# A minibinder on the surface of a betaproteobacterial carrier domain

The surface that this minibinder covers, on a carrier domain-containing protein from Betaproteobacteria, is a hydrophobic patch with an acidic rim. A helix presents methionine, valine and isoleucine side chains, and the flanking loops add further nonpolar groups, aspartates and exposed backbone.

Target sequence: MSEQILKEVLALLDEVLSLDGRALGFSADTPLLGDLPELDSMAVIAVIHEIEARFGIEVPDDEVDGNSFASVATVVDFVERLTARQQG

Starting binder, 67 residues in three helices: SYEELWEEIEELIYRLAPHFKDKKLRRYVKVFFLFQEKLKDPEDKKKAMRRFIRALKDFIEEIEKRQ

Folding the sequences together gives this model.
């Protein structure tokens, strides 16, 4: 797991969900969807848009499934996978 | 009420059915249905439904501007 991508994902979550620094205390194991009330379906869409913008990637619809936002680690994993594929 | 929110969602999706090849619309609908079942608090469920309804209405307005 890339430490830089983890750091950027945590900052992204904090900003998009307006957590006021709380996300900076999260770890890879932190559960998200179903356990973080700020993360609903519309928030997920906003997070996806910000991931695309900040990492310069396109998130295909088939990368988004019921487990994609289960934890910080699952978000970092697909960001790592997509950036490696699309940016080399 | 919860039932009223679902009825409104169903009506909006039915109205939007001809436009379902639009990627943004498919993403909105897919994400909503995948994640709505994961929410545990009934008030969080209703809040998410209201936000989804707003997004669908905004999408209808955007489509109508293009015509």
């Amino acid at each position: 797991m890339s430490e830089q991508i983890l750091k950027e994902v945590l900052a992204l979550l904090d900003e998009v969900l307006s957590l006021d620094g709380r996300a900076l205390g999260f770890s890879a194991d932190t559960p998200l969807l179903g356990d973080l009330p700020e993360l609903d379906s519309m928030a997920v869409i906003a997070v996806i848009h910000e991931i695309e913008a900040r990492f310069g990637i396109e998130v295909p619809d088939d990368e988004v499934d019921g487990n994609s936002f289960a934890s910080v680690a699952t978000v970092v994993d697909f960001v790592e996978r997509l950036t490696a594929r699309q940016q080399g | 009420s919860y039932e009223e929110l679902w009825e409104e969602i169903e009506e909006l999706i039915y109205r939007l059915a001809p436009h379902f090849k639009d990627k943004k619309l498919r993403r909105y609908v897919k994400v909503f249905f995948l994640f709505q079942e994961k929410l545990k608090d009934p008030e969080d469920k209703k809040k998410a439904m209201r936000r989804f309804i707003r997004a669908l209405k905004d999408f209808i307005e955007e489509i109508e501007k293009r015509q």

All structures and outcomes described here come from computation, and none from a measurement of binding.

In the starting model, the binder's second helix lies across the patch. Its Tyr28, Val31 and Phe35 meet the surface around target Ser41, Val44 and Ile45, while its Lys23, Arg26 and Arg27 pair with acids on the rim. From the third helix, binder Arg51 reaches target Asp40 and Met42. Mutations always refer to the binder, and each variant is made from and compared with the template, the best design up to that point.

## The second helix across the patch

The K23N/F35L/L39M/A55F variant shows reduced predicted binding. In the template, binder Phe35 rests against target Leu33, Ser41, Val44 and Phe69, binder Ala55 against target Met42, and binder Lys23 pairs with target Glu58. The variant removes that positive charge and redistributes hydrophobic bulk, but it cannot be placed reliably on the target, so the cause remains open.

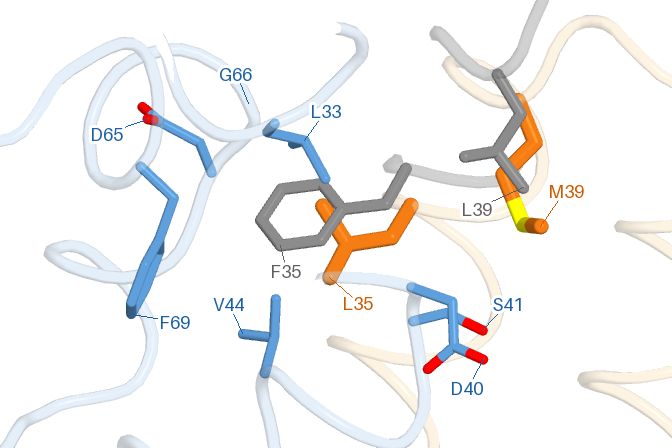
F35L and L39M near target Leu33, Val44 and Phe69, with old side chains in gray, new ones in orange and target residues in blue. These views use one predicted model apiece and draw its polar contacts as dashes; a bond that most other predictions lack is treated as absent in the text.

What K23N/R27N/K38D does is weaken predicted binding. In the template, binder Arg27 forms salt bridges with target Glu52 and Asp61 and a hydrogen bond to the backbone of target Val59, while binder Lys38 lies against target Leu33 and Gly66. The variant has no dependable modelled arrangement, although removing three positive charges and adding a negative one plausibly suits an acidic surface poorly.

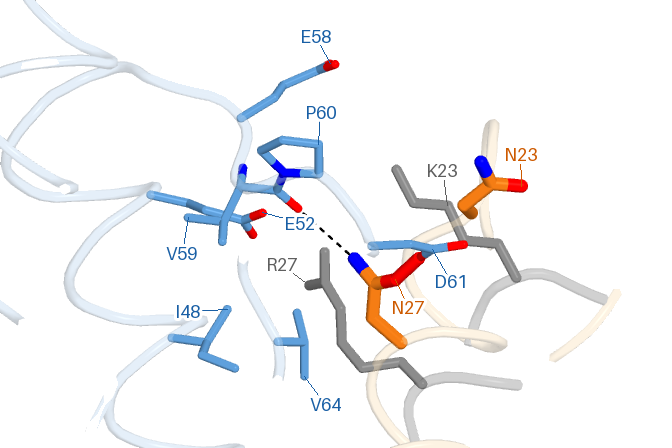
R27N and K23N with target Glu52, Glu58, Val59 and Asp61.

When R27Q/V31F/K38E/K40Y is introduced into the template, predicted binding holds about steady, and the template is retained. Binder Gln27 gives up the arginine's salt bridges but touches target Ile45 and hydrogen-bonds to target His49 and Asp61. Binder Phe31 leaves target Ser41 and extends to target Ile48, Asp61 and Val64. These new contacts may offset the lost ion pairs, which include that of binder Lys23 with target Glu58.

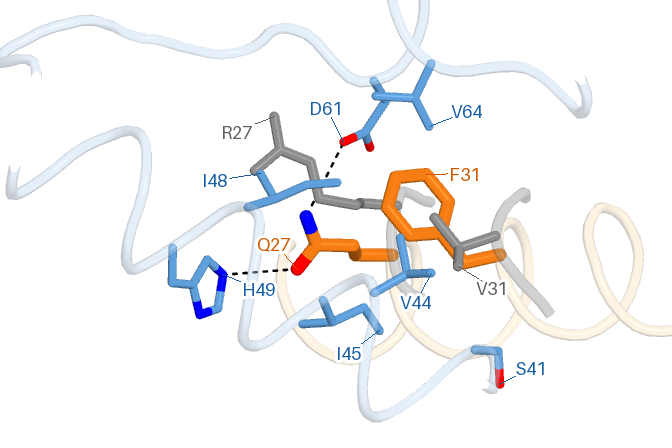
V31F and R27Q with target Val44, Ile45, Ile48, His49 and Asp61.

The V31I variant shows improved predicted binding and becomes the template. Binder Ile31 keeps the valine's contacts with target Ser41, Val44 and Ile45 and also reaches target Val64. Elsewhere, binder Lys40 settles against target Gly34. Isoleucine retains valine's β-branch and adds one carbon, which probably fills the space between the target's helix and loop more completely.

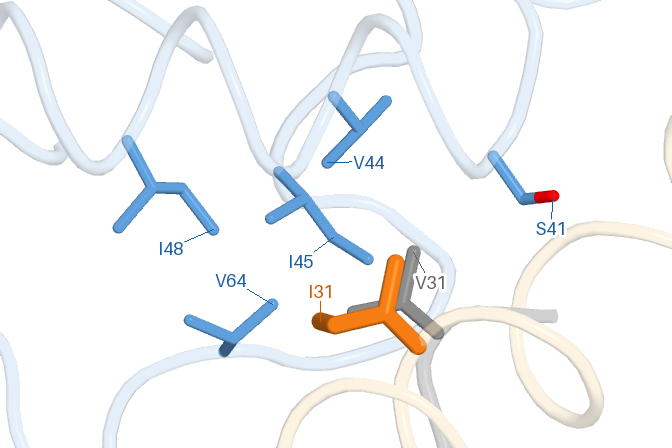
V31I among target Ser41, Val44, Ile45, Ile48 and Val64.

The effect of R27H is to lower predicted binding, and no reliable complex emerges. Histidine is shorter than arginine and mostly uncharged at neutral pH, so it is unlikely to span target Glu52 and Asp61. Because this mutation stands alone, it ties the loss directly to binder position 27.

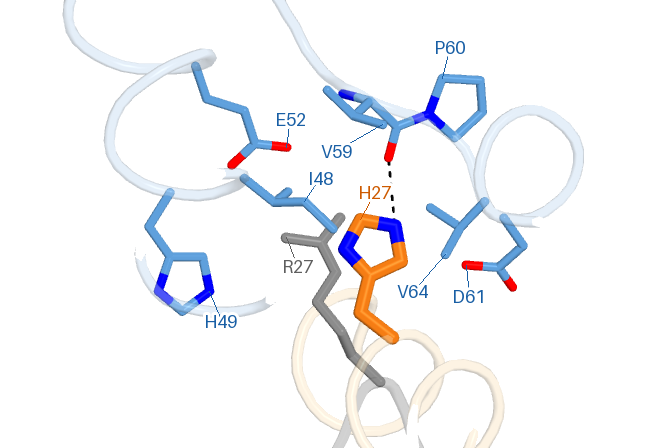
R27H with target Glu52, Val59 and Asp61.

When L34Y/K38S/A48F enters the template, predicted binding falls sharply. Before the change, binder Leu34 lies on target Val64 and Asp65, binder Lys38 on target Leu33 and Gly66, and binder Ala48 on target Asp40. Aromatic rings may crowd these sites, and serine lacks lysine's long aliphatic stem, but the variant's placement is too uncertain to test either idea.

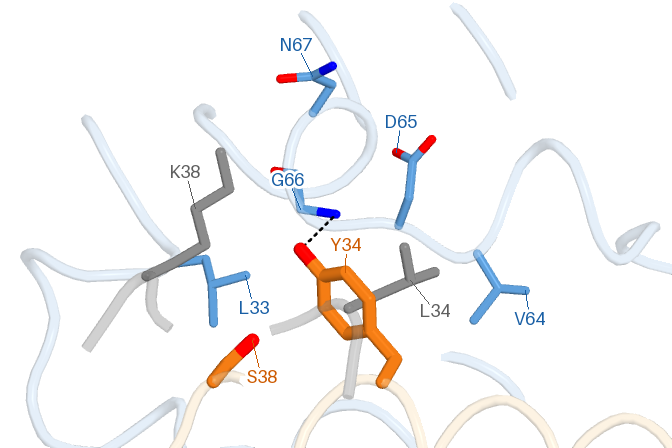
L34Y and K38S with target Leu33, Val64, Asp65 and Gly66.

The I31W/F32N/K40R/R51N variant shows greatly reduced predicted binding and has no trustworthy bound structure. Tryptophan may be too large for the site of binder Ile31, although phenylalanine is accommodated there in another combination. The asparagines also replace binder Phe32, which touches target Ser41, and binder Arg51, which pairs with target Asp40. Any of these changes could contribute.

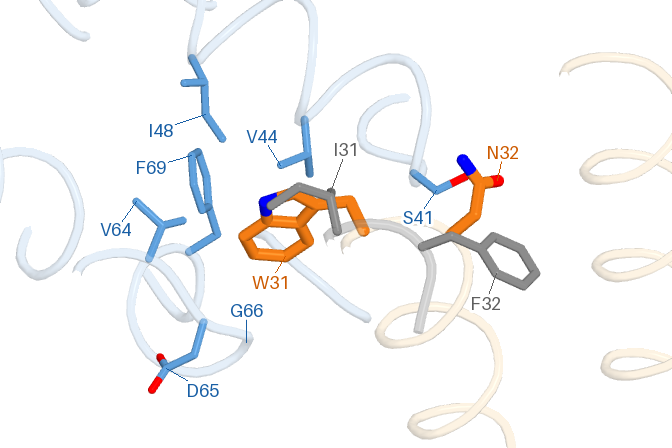
I31W and F32N with target Ser41, Val44, Ile48 and Val64.

What F35V/L39M/I60K does is strengthen predicted binding, and all three mutations are carried forward. Binder Val35 keeps contact with target Leu33 and Val44, gives up the ring's contacts with target Val64, Asp65, Gly66 and Phe69, and gains target Asp40 and Ser41. Binder Met39 lies on target Asp40 as the leucine does, and binder Lys60 makes no lasting contact.

Nearby, binder Lys30 gains a hydrogen bond to the backbone of target Val64, and binder Ala55 takes over from binder Phe52 against target Met42. A smaller residue at position 35 may let the helices seat differently, although no variant isolates it.

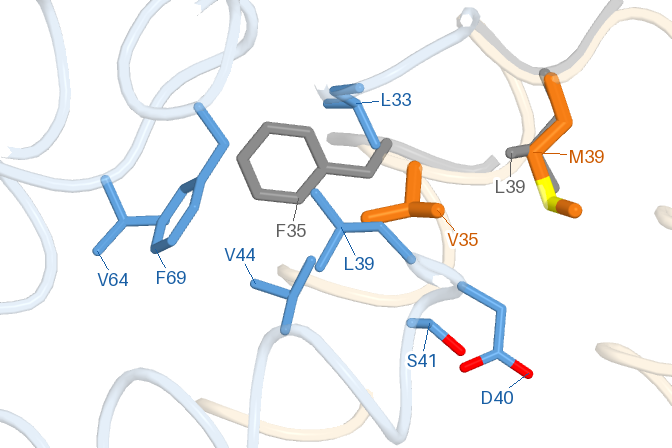
F35V and L39M with target Leu33, Asp40, Ser41 and Val44.

When K23N/R27K/Y28K is introduced, predicted binding declines. Binder Lys27 preserves the salt bridge to target Glu52 and the hydrogen bond to the backbone of target Val59, but loses target Asp61, perhaps because a single ammonium group cannot bridge as widely as a guanidinium. Binder Tyr28 covers target Met42 and Ile45, whereas its lysine replacement only grazes Ile45. New packing by binder Phe32 on those same residues apparently does not compensate.

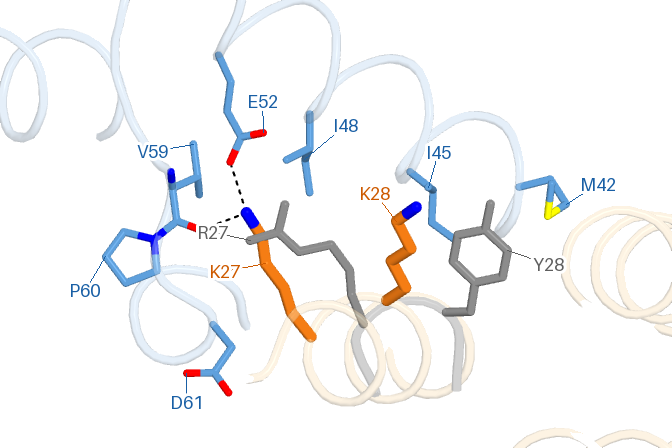
R27K and Y28K with target Met42, Ile45, Glu52 and Asp61.

The Y28M/I31T/K40L/D44W variant shows much weaker predicted binding. Binder Met28 no longer reaches target Met42, and binder Thr31 loses target Val64 while bringing a hydroxyl into largely nonpolar surroundings. Binder Leu40 forfeits the lysine's contact with target Gly34 and its salt bridge to target Asp35. Although binder Trp44 now lies on target Pro37, thinner packing at the center and the lost charge probably outweigh that gain.

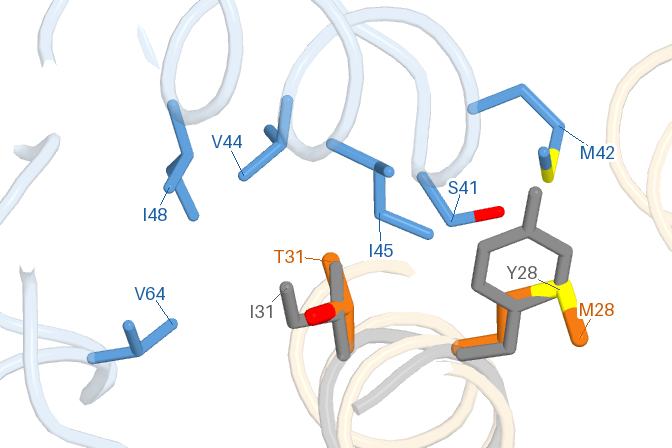
I31T and Y28M with target Met42, Val44, Ile45 and Val64.

## The rim and the binder positions beyond it

The effect of K24R is to raise predicted binding, and the variant becomes the template. Neither lysine nor arginine at binder position 24 holds a steady contact with the target. The only gain is some packing of binder Arg51 against target Asp40, so the contacts do not readily explain the result.

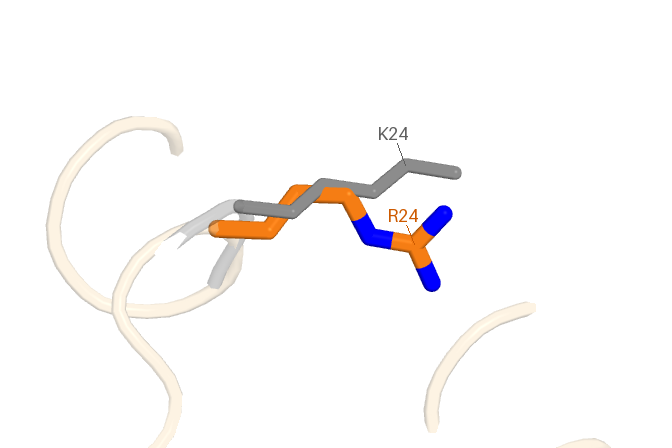
K24R on the binder, with no target residue near enough to be drawn.

When K30Y/A48G/K65A/R66A is introduced, predicted binding improves, and the set is kept. Binder Tyr30 retains a hydrogen bond to the backbone of target Val64 and lies against target Asp61, in place of the lysine's hydrogen bond to that residue's backbone. Binder Gly48 has only a glancing contact with target Asp40, and binder positions 65 and 66 stay clear of the interface. The ring's broad face is a plausible source of the gain, but its share cannot be separated.

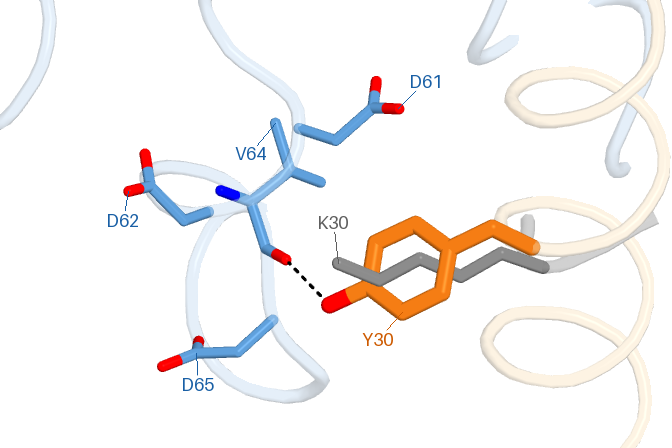
K30Y with target Asp61, Asp62, Val64 and Asp65.

The W6Q variant shows essentially unchanged predicted binding and is not adopted. Position 6 lies in the binder's first helix, where neither side chain engages the target, which is consistent with so large a chemical change having little effect.

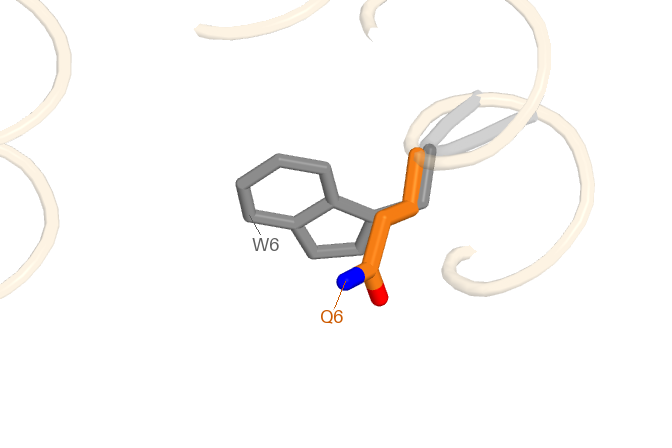
W6Q on the binder, with no target residue in range.

What H19Y does is leave predicted binding about where it was, so the template stands. This binder loop position makes no persistent target contact as either histidine or tyrosine.

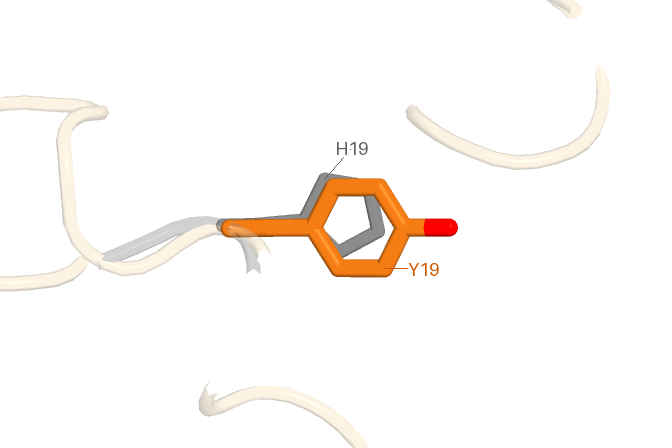
H19Y on the binder, with no target residue close enough to show.

When H19Y/F20K/P42L/Q67N is introduced, predicted binding improves, and the variant becomes the template. Binder positions 19 and 20 are in a loop, 42 is in the third helix and 67 ends the chain. None holds a contact with the target before or after, leaving the gain unexplained. Since H19Y alone is neutral, the effect presumably needs at least one of the other mutations.

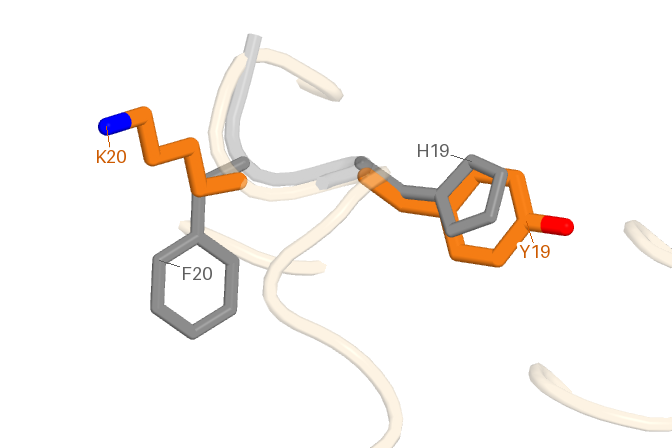
H19Y and F20K on the binder, with no target residue nearby to draw.

## Contacts with the target's loops

The R27P/V35L/K38R/F52N variant shows a large drop in predicted binding and cannot be positioned with confidence. Proline removes the links from binder Arg27 to target Glu52, Val59 and Asp61 and, lacking a backbone amide hydrogen, may distort the second helix. Leucine also enlarges binder Val35 where it meets target Leu33 and Val44, so proline need not be the only cause.

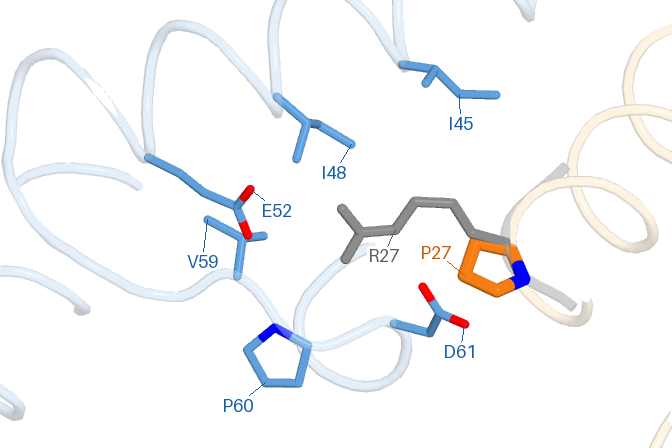
R27P, with the variant laid onto the template's pose, near target Glu52, Val59 and Asp61.

The effect of R26K/K38R/M39I/D44T is to reduce predicted binding. Binder Arg38 keeps the lysine's packing and adds a hydrogen bond to the backbone of target Gly66, while binder position 26 remains marginal. However, binder Ile39 and Thr44 only brush target Asp40 and Pro37, respectively, and binder Lys40 loses target Gly34 and Asp35. Loosening along this target loop seems to cost more than the hydrogen bond returns.

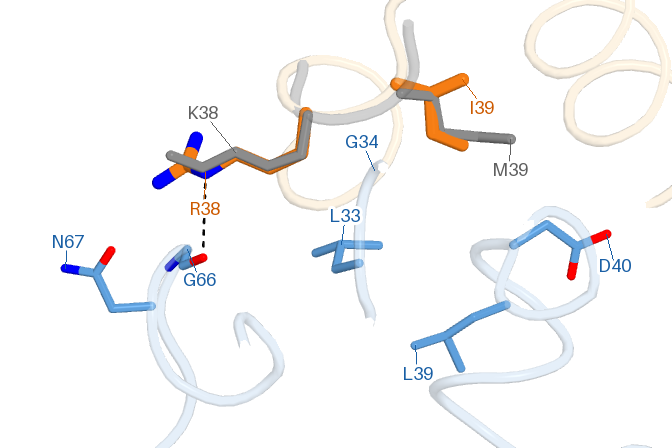
K38R and M39I with target Leu33, Gly34, Asp40 and Gly66.

When R27W/Y30V/G48R/R51V is introduced, predicted binding declines steeply, and no dependable complex is obtained. Hydrophobic residues replace binder Arg27 and Arg51, which pair with acids on either side of the patch, and valine removes the binder's ring from target Asp61 and Val64. An arginine at binder position 48 might also crowd target Asp40. The individual costs are unknown.

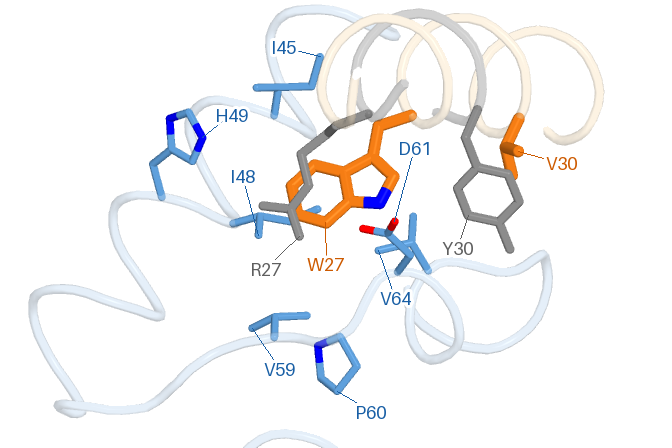
R27W and Y30V with target Ile45, Ile48, Asp61 and Val64.

## The interface as a whole

The best design overall carries V31I, F35V/L39M/I60K, K24R, K30Y/A48G/K65A/R66A and H19Y/F20K/P42L/Q67N. Its interface is modelled with confidence, and its predicted binding is far better than that of the starting binder.

Final sequence: SYEELWEEIEELIYRLAPYKKDKRLRRYVYIFFLVQEKMKDLEDKKKGMRRFIRALKDFKEEIEAAN

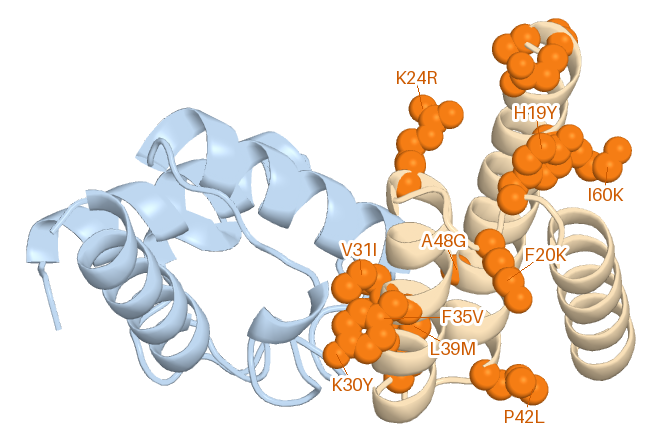
The whole final complex, with the target in pale blue, the binder in pale orange and side chains that differ from the start as orange spheres.

The predictions favor a binder helix with closely fitted hydrophobic side chains at its center. Isoleucine at binder position 31 spans target Val44, Ile45 and Val64, and is supported by a single mutation. Valine at binder position 35 and tyrosine at 30 are favored within combinations. Binder Tyr28 covers target Met42 and Ile45, while binder Leu34, Lys38 and Met39 lay aliphatic chains along the target's loops.

Around this center, the predictions favor long, positively charged side chains: binder Arg27 for target Glu52 and Asp61, binder Arg51 for target Asp40, and binder Lys40 for target Asp35. The evidence is clearest for Arg27, whose replacement is tolerated only in a variant with new contacts at both positions 27 and 31. Mostly on the evidence of combined mutations, the predictions disfavor stripping these charges, placing a polar or very large residue at position 31, putting proline in the contact helix, and adding bulk at binder position 48 beside target Asp40.